The target was the bacterial nucleoid-associated protein CMO66_06940.

Target sequence: MASLNKLMKQAMRAQQQAEEVQAQLSERTVESTSGGGAVKVVAKCDGAIQSIKIDPEALNPDDAEMLEDMLLTAVNTAISQGQSIQREEMGKITSGLGLPGMGM

Starting minibinder: SAERLKRKIQASLEEGARTGDVERFQREQRERMAEVQRYVEALERGEPVESGGEPETLSEEELASLLIALVASYLRFIEGHSDYVRAHQ

Computed backbone of the complex, before any changes:
């Protein structure tokens, strides 16, 4: 009984912490650039892209492939950075639980 | 029986994960935790939980396993929701 009550409190705390972290991640952003700043992408740490800005001087109608590459680079970088922050924040919750299989 | 509650919770977790709706999953997760809490409280009183007219009792070990599964499933859902965008690039 006492150990089950302790586990129940730990589980409820972890649930509440995860909800709070998720809410913070949906408001937290990361920014990446490519092409020396020609493309700027802002992503939320929950995986959503918030904005994409392209310097008009980077628009070259004869080379759309270059712009596409710069966009791909900036988007992938922003999402990867956001995922790293999410894993770090969620890892703090997992490491604090001491539950079998959770720390992996 | 304990198998009925486990199957109900597992089906709820799988359906929630398919939607990808974080707010719905969080609300349903709170409901799942509350249901398990009722079984914990009933165990402390030595009483079964009524489930559709059939009383049920879960052991301490079964309830602990279920709590671990609920937390693990929620954390995997949040992590997987984020990875969905990456998998479709």
């Amino acid at each position: 009984m006492a150990s089950l009550n302790k586990l129940m409190k730990q589980a409820m705390r972890a649930q509440q912490q995860a909800e709070e972290v998720q809410a913070q991640l949906s408001e937290r952003t990361v920014e990446s650039t490519s092409g020396g700043g020609a493309v700027k992408v802002v992503a939320k740490c929950d995986g959503a892209i918030q904005s994409i800005k392209i310097d008009p001087e980077a628009l070259n109608p004869d080379d759309a492939e270059m712009l596409e590459d710069m966009l791909l680079t900036a988007v992938n970088t922003a999402i990867s950075q956001g995922q790293s922050i999410q894993r770090e924040e969620m890892g703090k919750i997992t490491s604090g639980l001491g539950l079998p299989g959770m720390g992996m | 029986s304990a198998e009925r509650l486990k199957r109900k919770i597992q089906a709820s977790l799988e359906e929630g994960a398919r939607t990808g709706d974080v707010e719905r999953f969080q609300r349903e997760q709170r409901e799942r935790m509350a249901e398990v809490q009722r079984y914990v409280e009933a165990l402390e009183r030595g009483e079964p939980v009524e489930s559709g007219g059939e009383p049920e009792t879960l052991s301490e070990e079964e309830l602990a396993s279920l709590l671990i599964a609920l937390v693990a499933s929620y954390l995997r859902f949040i992590e997987g929701h984020s990875d969905y965008v990456r998998a479709h690039q």

Every structure here was computed, and every effect on binding was judged from those models rather than measured.

## Variant 1: E60W/V71Y

Both substitutions lay in the binder's third helix. E60 had hydrogen-bonded to the target's S3 and M1 backbone and rested on its L4, while V71 had sat against target A11. The pair was predicted to diminish binding sharply, so the starting design remained the incumbent, the best so far. No reliable bound arrangement emerged. Tyrosine may have been too bulky beside A11, though the two effects could not be separated.

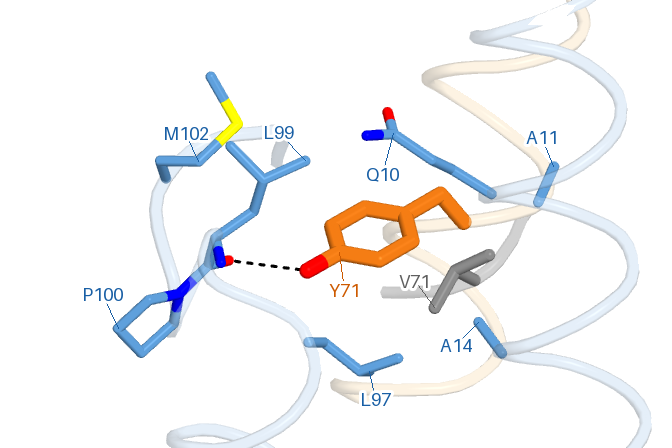
V71Y near target A11, A14 and M102, with the old side chain gray, the new one orange and target residues blue. Throughout, dashed lines are the polar contacts of just the one model drawn; some don't hold up in repeat predictions, and the text doesn't count them.

## Variant 2: L67R

Binder L67, in helix 3, had nestled among target L7, M8 and A11. With arginine there, predicted binding fell steeply. The binder found no convincing placement, probably because this greasy patch offered nothing to offset a buried charge.

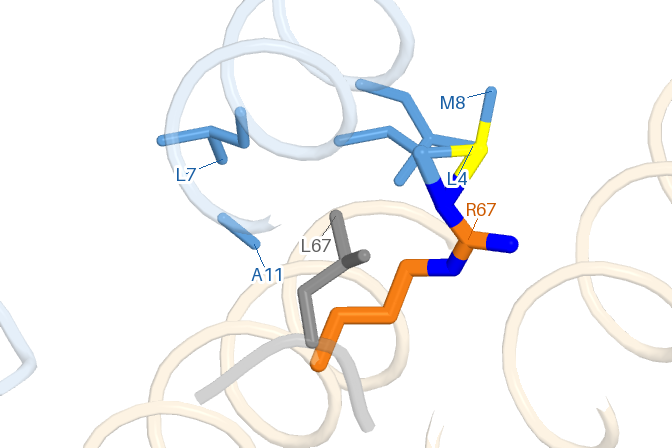
L67R among target L4, L7, M8 and A11.

## Variant 3: E60R/I68T

This variant reversed the charge of binder E60, beside target M1, S3 and L4, and shortened I68, which had touched target P100. Predicted binding was essentially unchanged, and the incumbent stayed. R60 lost the hydrogen bonds but still met target L4, while T68 lay against target M102. Those hydrogen bonds therefore seemed dispensable.

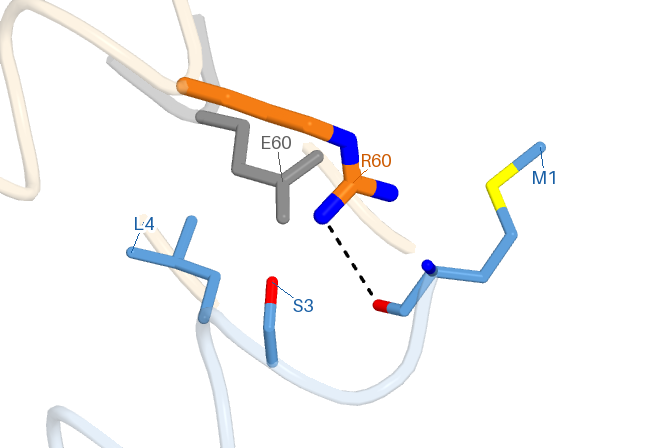
E60R beside target M1, S3 and L4.

## Variant 4: A17V/V22Y

Binder A17, in helix 1, had made no lasting target contact, while V22, in helix 2, had leaned on target Q22. Together the substitutions were predicted to boost binding greatly, and the variant became the incumbent.

Y22 kept the Q22 contact, and V17 stayed off the interface. Over in helix 3, V71 gained target A14, and L75 gained target M90 and I93. The benefit may have come from better seating of that helix, but neither substitution could be credited alone.

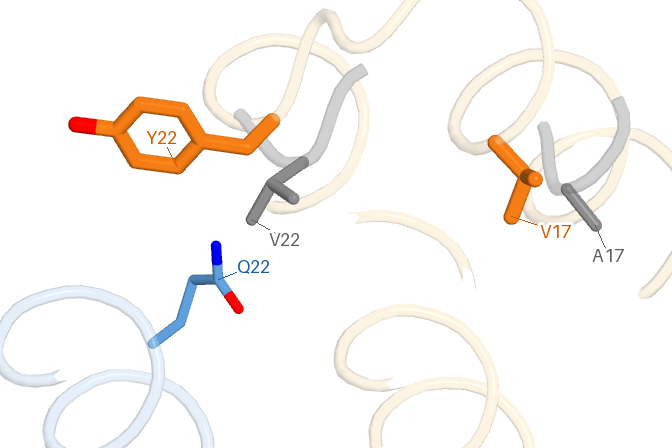
A17V/V22Y, shown with target Q22.

## Variant 5: R30K/L75Q

Binder R30 had formed a salt bridge from helix 2 to target E19, and L75 had fitted against target M90, I93 and M104. The models predicted much diminished binding. K30 preserved the bridge, but Q75 only grazed target M102, and the binder shifted. Losing leucine's hydrophobic packing was the likelier cause.

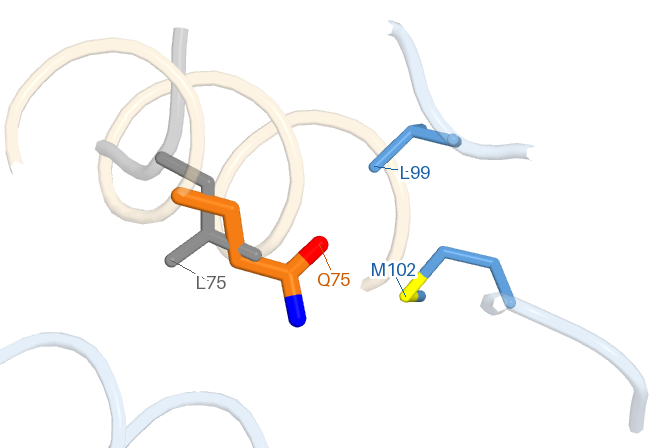
L75Q near target L99 and M102, with the old binder overlaid on the new pose.

## Variant 6: S82D

Late in helix 3, binder S82 had hydrogen-bonded to target Q86. Aspartate was predicted to diminish binding severely. It formed a salt bridge with target R87, but binder E79, V85 and R86 lost their respective contacts with target M90, A48 and G47. The new charge pair apparently came at the expense of the surrounding packing.

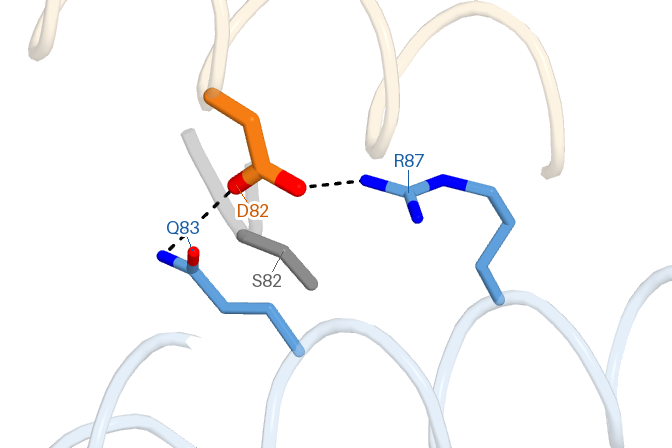
S82D near target Q83 and R87, with the old binder overlaid on the new pose.

## Variant 7: M33F

From helix 2, binder M33 had reached target M8, A11, M12 and Q15. Phenylalanine left predicted binding about level and was not kept. The ring touched only A11 and Q15, but its broad hydrophobic face may have made up for the lost reach.

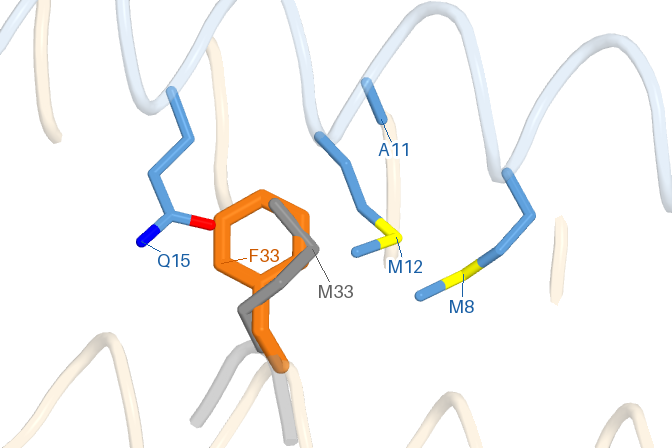
M33F facing target M8, A11, M12 and Q15.

## Variant 8: Y22E/Y74F

Two binder tyrosines were replaced: Y22, which had rested on target Q22, and Y74 in helix 3, which had covered target Q15, A18 and E19. This combination was predicted to diminish binding. E22 scarcely reached Q22, F74 lost E19, and the binder moved, separating its L75 from target I93. Giving up the ring at position 22 plausibly contributed, though it was not tested alone.

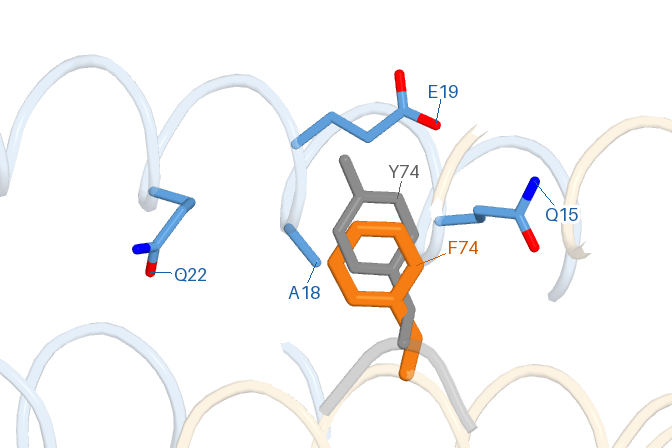
Y74F beside target Q15, A18, E19 and Q22.

## Variant 9: L75E

Glutamate replaced the binder leucine that had met target M90, I93 and M104. Predicted binding diminished. E75 merely brushed target Q10, and the repositioned binder lost the contacts from its L67 to target A11 and its V71 to target A14. As with glutamine, a polar group seemed a poor match for leucine's nonpolar partners.

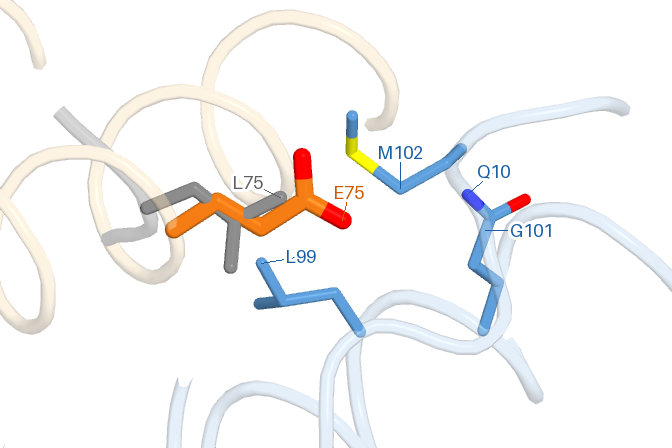
L75E near target Q10, L99 and M102, with the old binder overlaid on the new pose.

## Variant 10: M33V/Q37V

Binder M33 had spanned target M8, A11, M12 and Q15, and Q37, a turn away, had also touched M8. A large loss of binding was predicted, with no dependable docking. Valine is short and branches near the backbone, so the pair may have both fallen short of the target and destabilized helix 2.

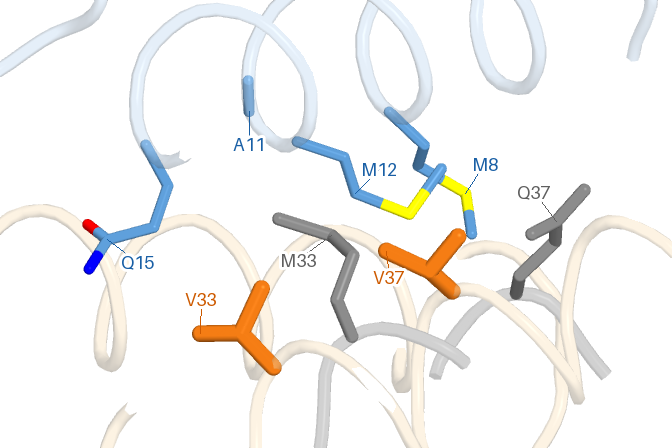
M33V/Q37V opposite target M8, A11, M12 and Q15.

## Variant 11: R30D/E61P

Binder R30 had paired with target E19, whereas E61, early in helix 3, had no regular target partner. These substitutions were predicted to diminish binding heavily. Neither new residue engaged the target, and binder Q26 also let go of E19. Aspartate probably repelled that glutamate, while proline may have disturbed its own helix.

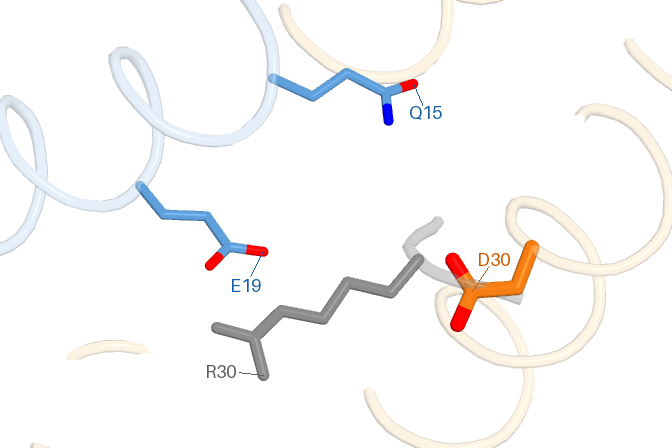
R30D near target Q15 and E19.

## Variant 12: A72I/E79T

In the binder's third helix, A72 had skimmed target M102 and E79 had lain against target M90. Modelled binding dropped far below the incumbent's. I72 found no stable partner, T79 hardly reached target Q86 and R87, and binder S82, V85 and R86 all lost contacts. The branched side chains may have unseated this end of the helix.

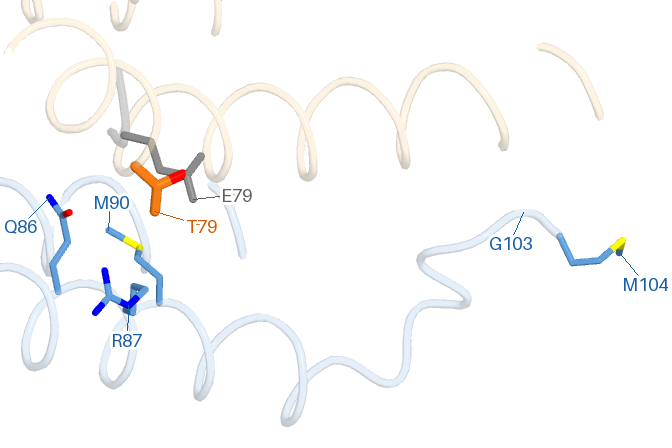
E79T near target Q86, R87 and M90.

## Variant 13: R32L

Binder R32, in helix 2, had made no persistent contact with the target. Leucine was predicted to boost binding and joined A17V/V22Y in the incumbent. L32 also stayed off the interface, but binder Q29 gained a backbone hydrogen bond with target Q15, and Q37 reached target M12. The effect looked indirect, perhaps a subtle settling of the helix.

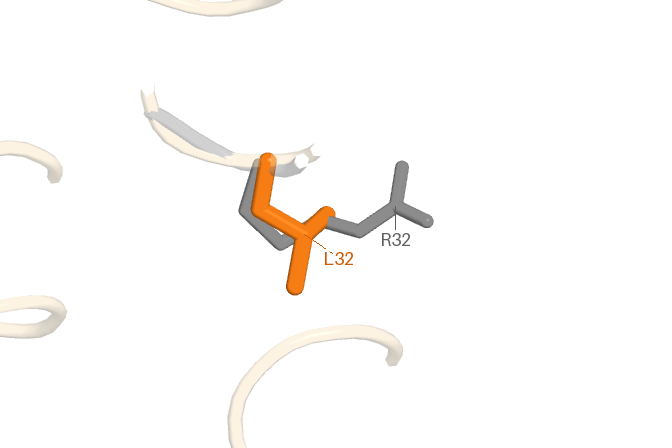
R32L, with no target residue close enough to draw.

## Variant 14: Q29I/L63V

Binder Q29 had supplied that bond to target Q15, and L63, in helix 3, had pressed against target L4. The prediction was for greatly diminished binding, and no trustworthy complex formed. Shortening L63 may have opened a gap beside L4, though isoleucine at 29 could also have been responsible.

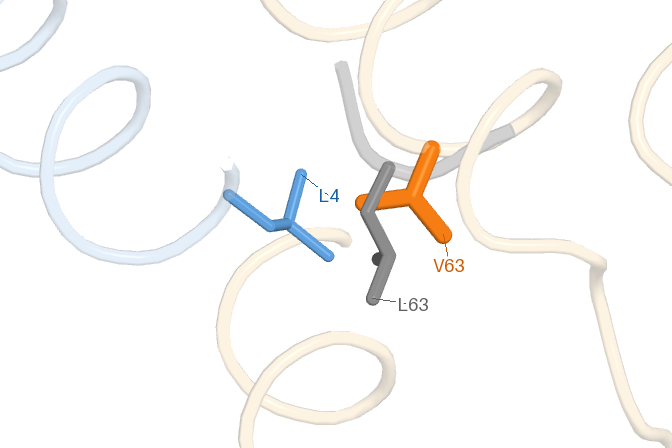
L63V beside target L4.

## Variant 15: Y74S/H81Y

Along helix 3, binder Y74 had covered target Q15, A18 and E19, while H81 had only just reached target Q22. The pair was predicted to boost binding and was carried forward as the new incumbent.

S74 made only glancing contact with target Q15 and A18, but Y81 settled against target Q22 and D46, as binder I78 gave up Q22. The larger ring at 81 plausibly outweighed the packing lost at 74, although a smaller residue there might also have eased the fit.

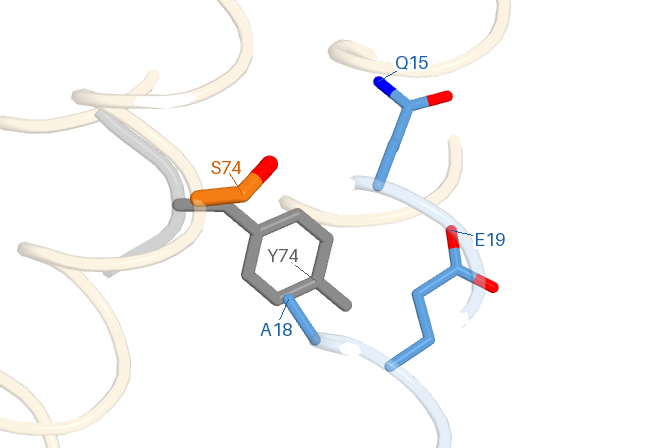
Y74S opposite target Q15, A18 and E19.

## Variant 16: E60Y

In the incumbent, binder E60 had hydrogen-bonded to target S3 and touched target L4. Tyrosine made little difference to predicted binding and was not adopted. Like arginine, it retained only the L4 contact. Tolerance of a ring here hinted that V71Y had been the greater problem in the first variant.

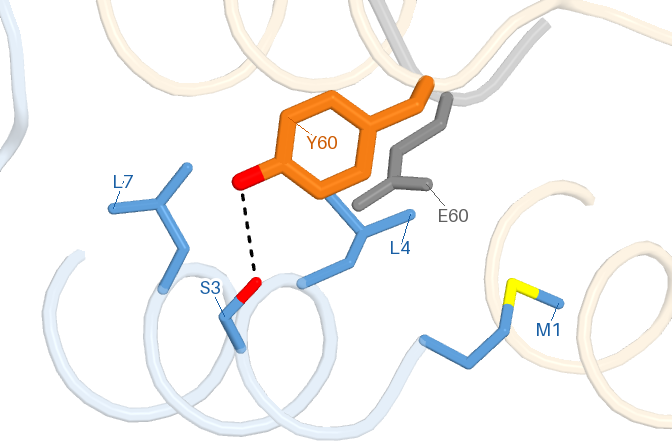
E60Y beside target M1, S3, L4 and L7.

## Variant 17: E44R

Near the end of helix 2, binder E44 had rested on target M1 and hydrogen-bonded to target N5. Reversing its charge was predicted neither to boost nor to diminish binding appreciably, so the incumbent stood. Arginine kept both interactions, suggesting that length and hydrogen bonding mattered more than charge.

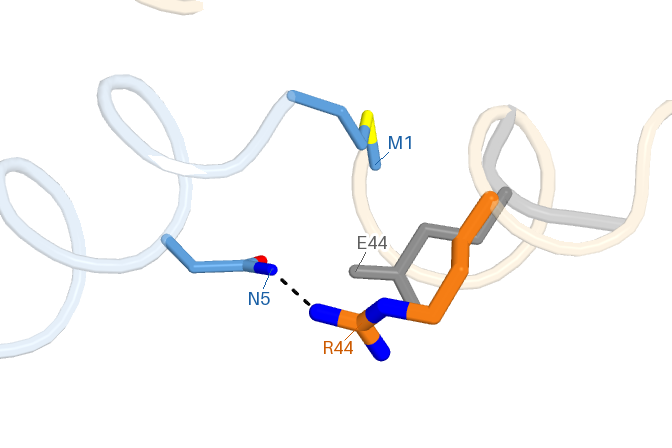
E44R next to target M1 and N5.

## Variant 18: K6M

Binder K6 sat in helix 1 without a consistent target contact. Predicted binding held steady with methionine, which was not retained. M6 likewise stayed clear of the target, and a regained contact between binder Q37 and target M12 brought no evident benefit.

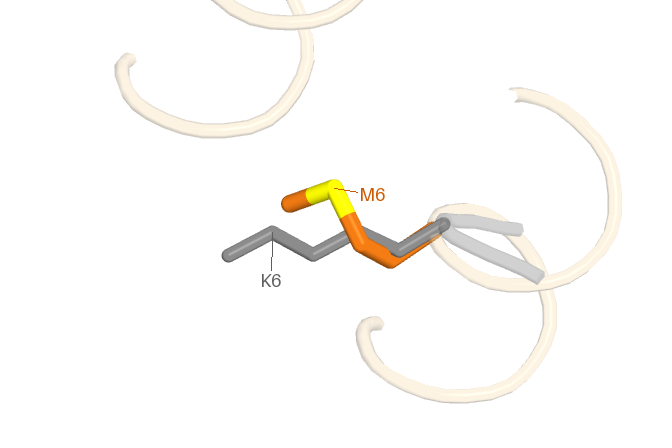
K6M, with no target residue near enough to show.

## Variant 19: Q26R/Y81A

Binder Q26, in helix 2, had leaned on target E19, and Y81 on target Q22 and D46. Binding was predicted to diminish markedly. R26 still met E19, but A81 scarcely touched the tyrosine's partners, and binder V85, R86 and Q89 lost packing around target G47 and A48. New contacts from binder Y22 and I78 did not compensate. Removing the ring probably loosened the binder's tail, though R26 could have contributed.

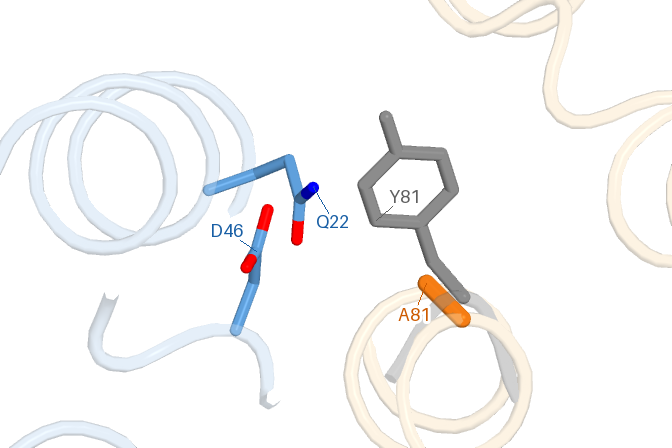
Y81A near target Q22 and D46.

## What the target wants from a binder

The best design was variant 15, carrying A17V/V22Y/R32L/Y74S/H81Y. Its interface was modelled with confidence, and it was predicted to bind far better than the start.

Final sequence: SAERLKRKIQASLEEGVRTGDYERFQREQRELMAEVQRYVEALERGEPVESGGEPETLSEEELASLLIALVASSLRFIEGYSDYVRAHQ

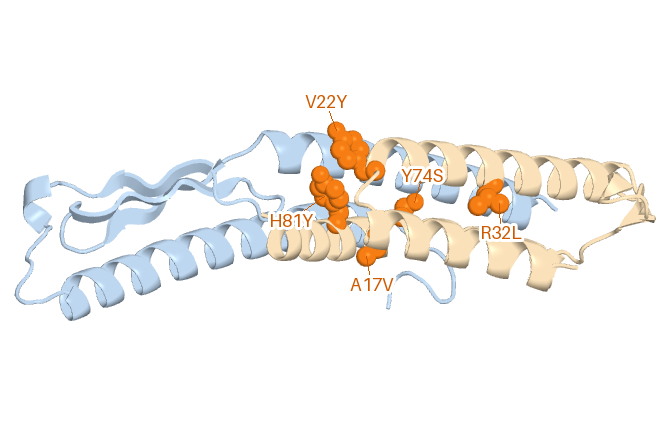
The final complex, with the target pale blue, the binder pale orange and the substituted side chains as orange spheres.

The predictions favored a hydrophobic face across binder helices 2 and 3. Binder L63, L67 and a compact V71 met target L4, L7, M8, A11 and A14, with methionine or phenylalanine at binder position 33 alongside. Farther along, binder L75 and I78 covered target I93 and M90.

Around that core, the models favored a positive residue at binder position 30 facing target E19, tyrosine at 81 against target Q22 and D46, and a small, neutral S82 bonded to target Q86, with the binder's tail lying along target G47 to I49. Binder positions 44 and 60 tolerated charge reversal. Leucine at 32 and the V17/Y22 pair improved predicted binding despite lacking steady target contacts in the final complex.

The predictions argued against charged or polar residues at binder positions 67 and 75, and against aspartate at 82. With less certainty, because these substitutions came in pairs, they also disfavored an acid at 30, a bulky ring at 71, and shorter side chains at 33, 37, 63, 79 and 81.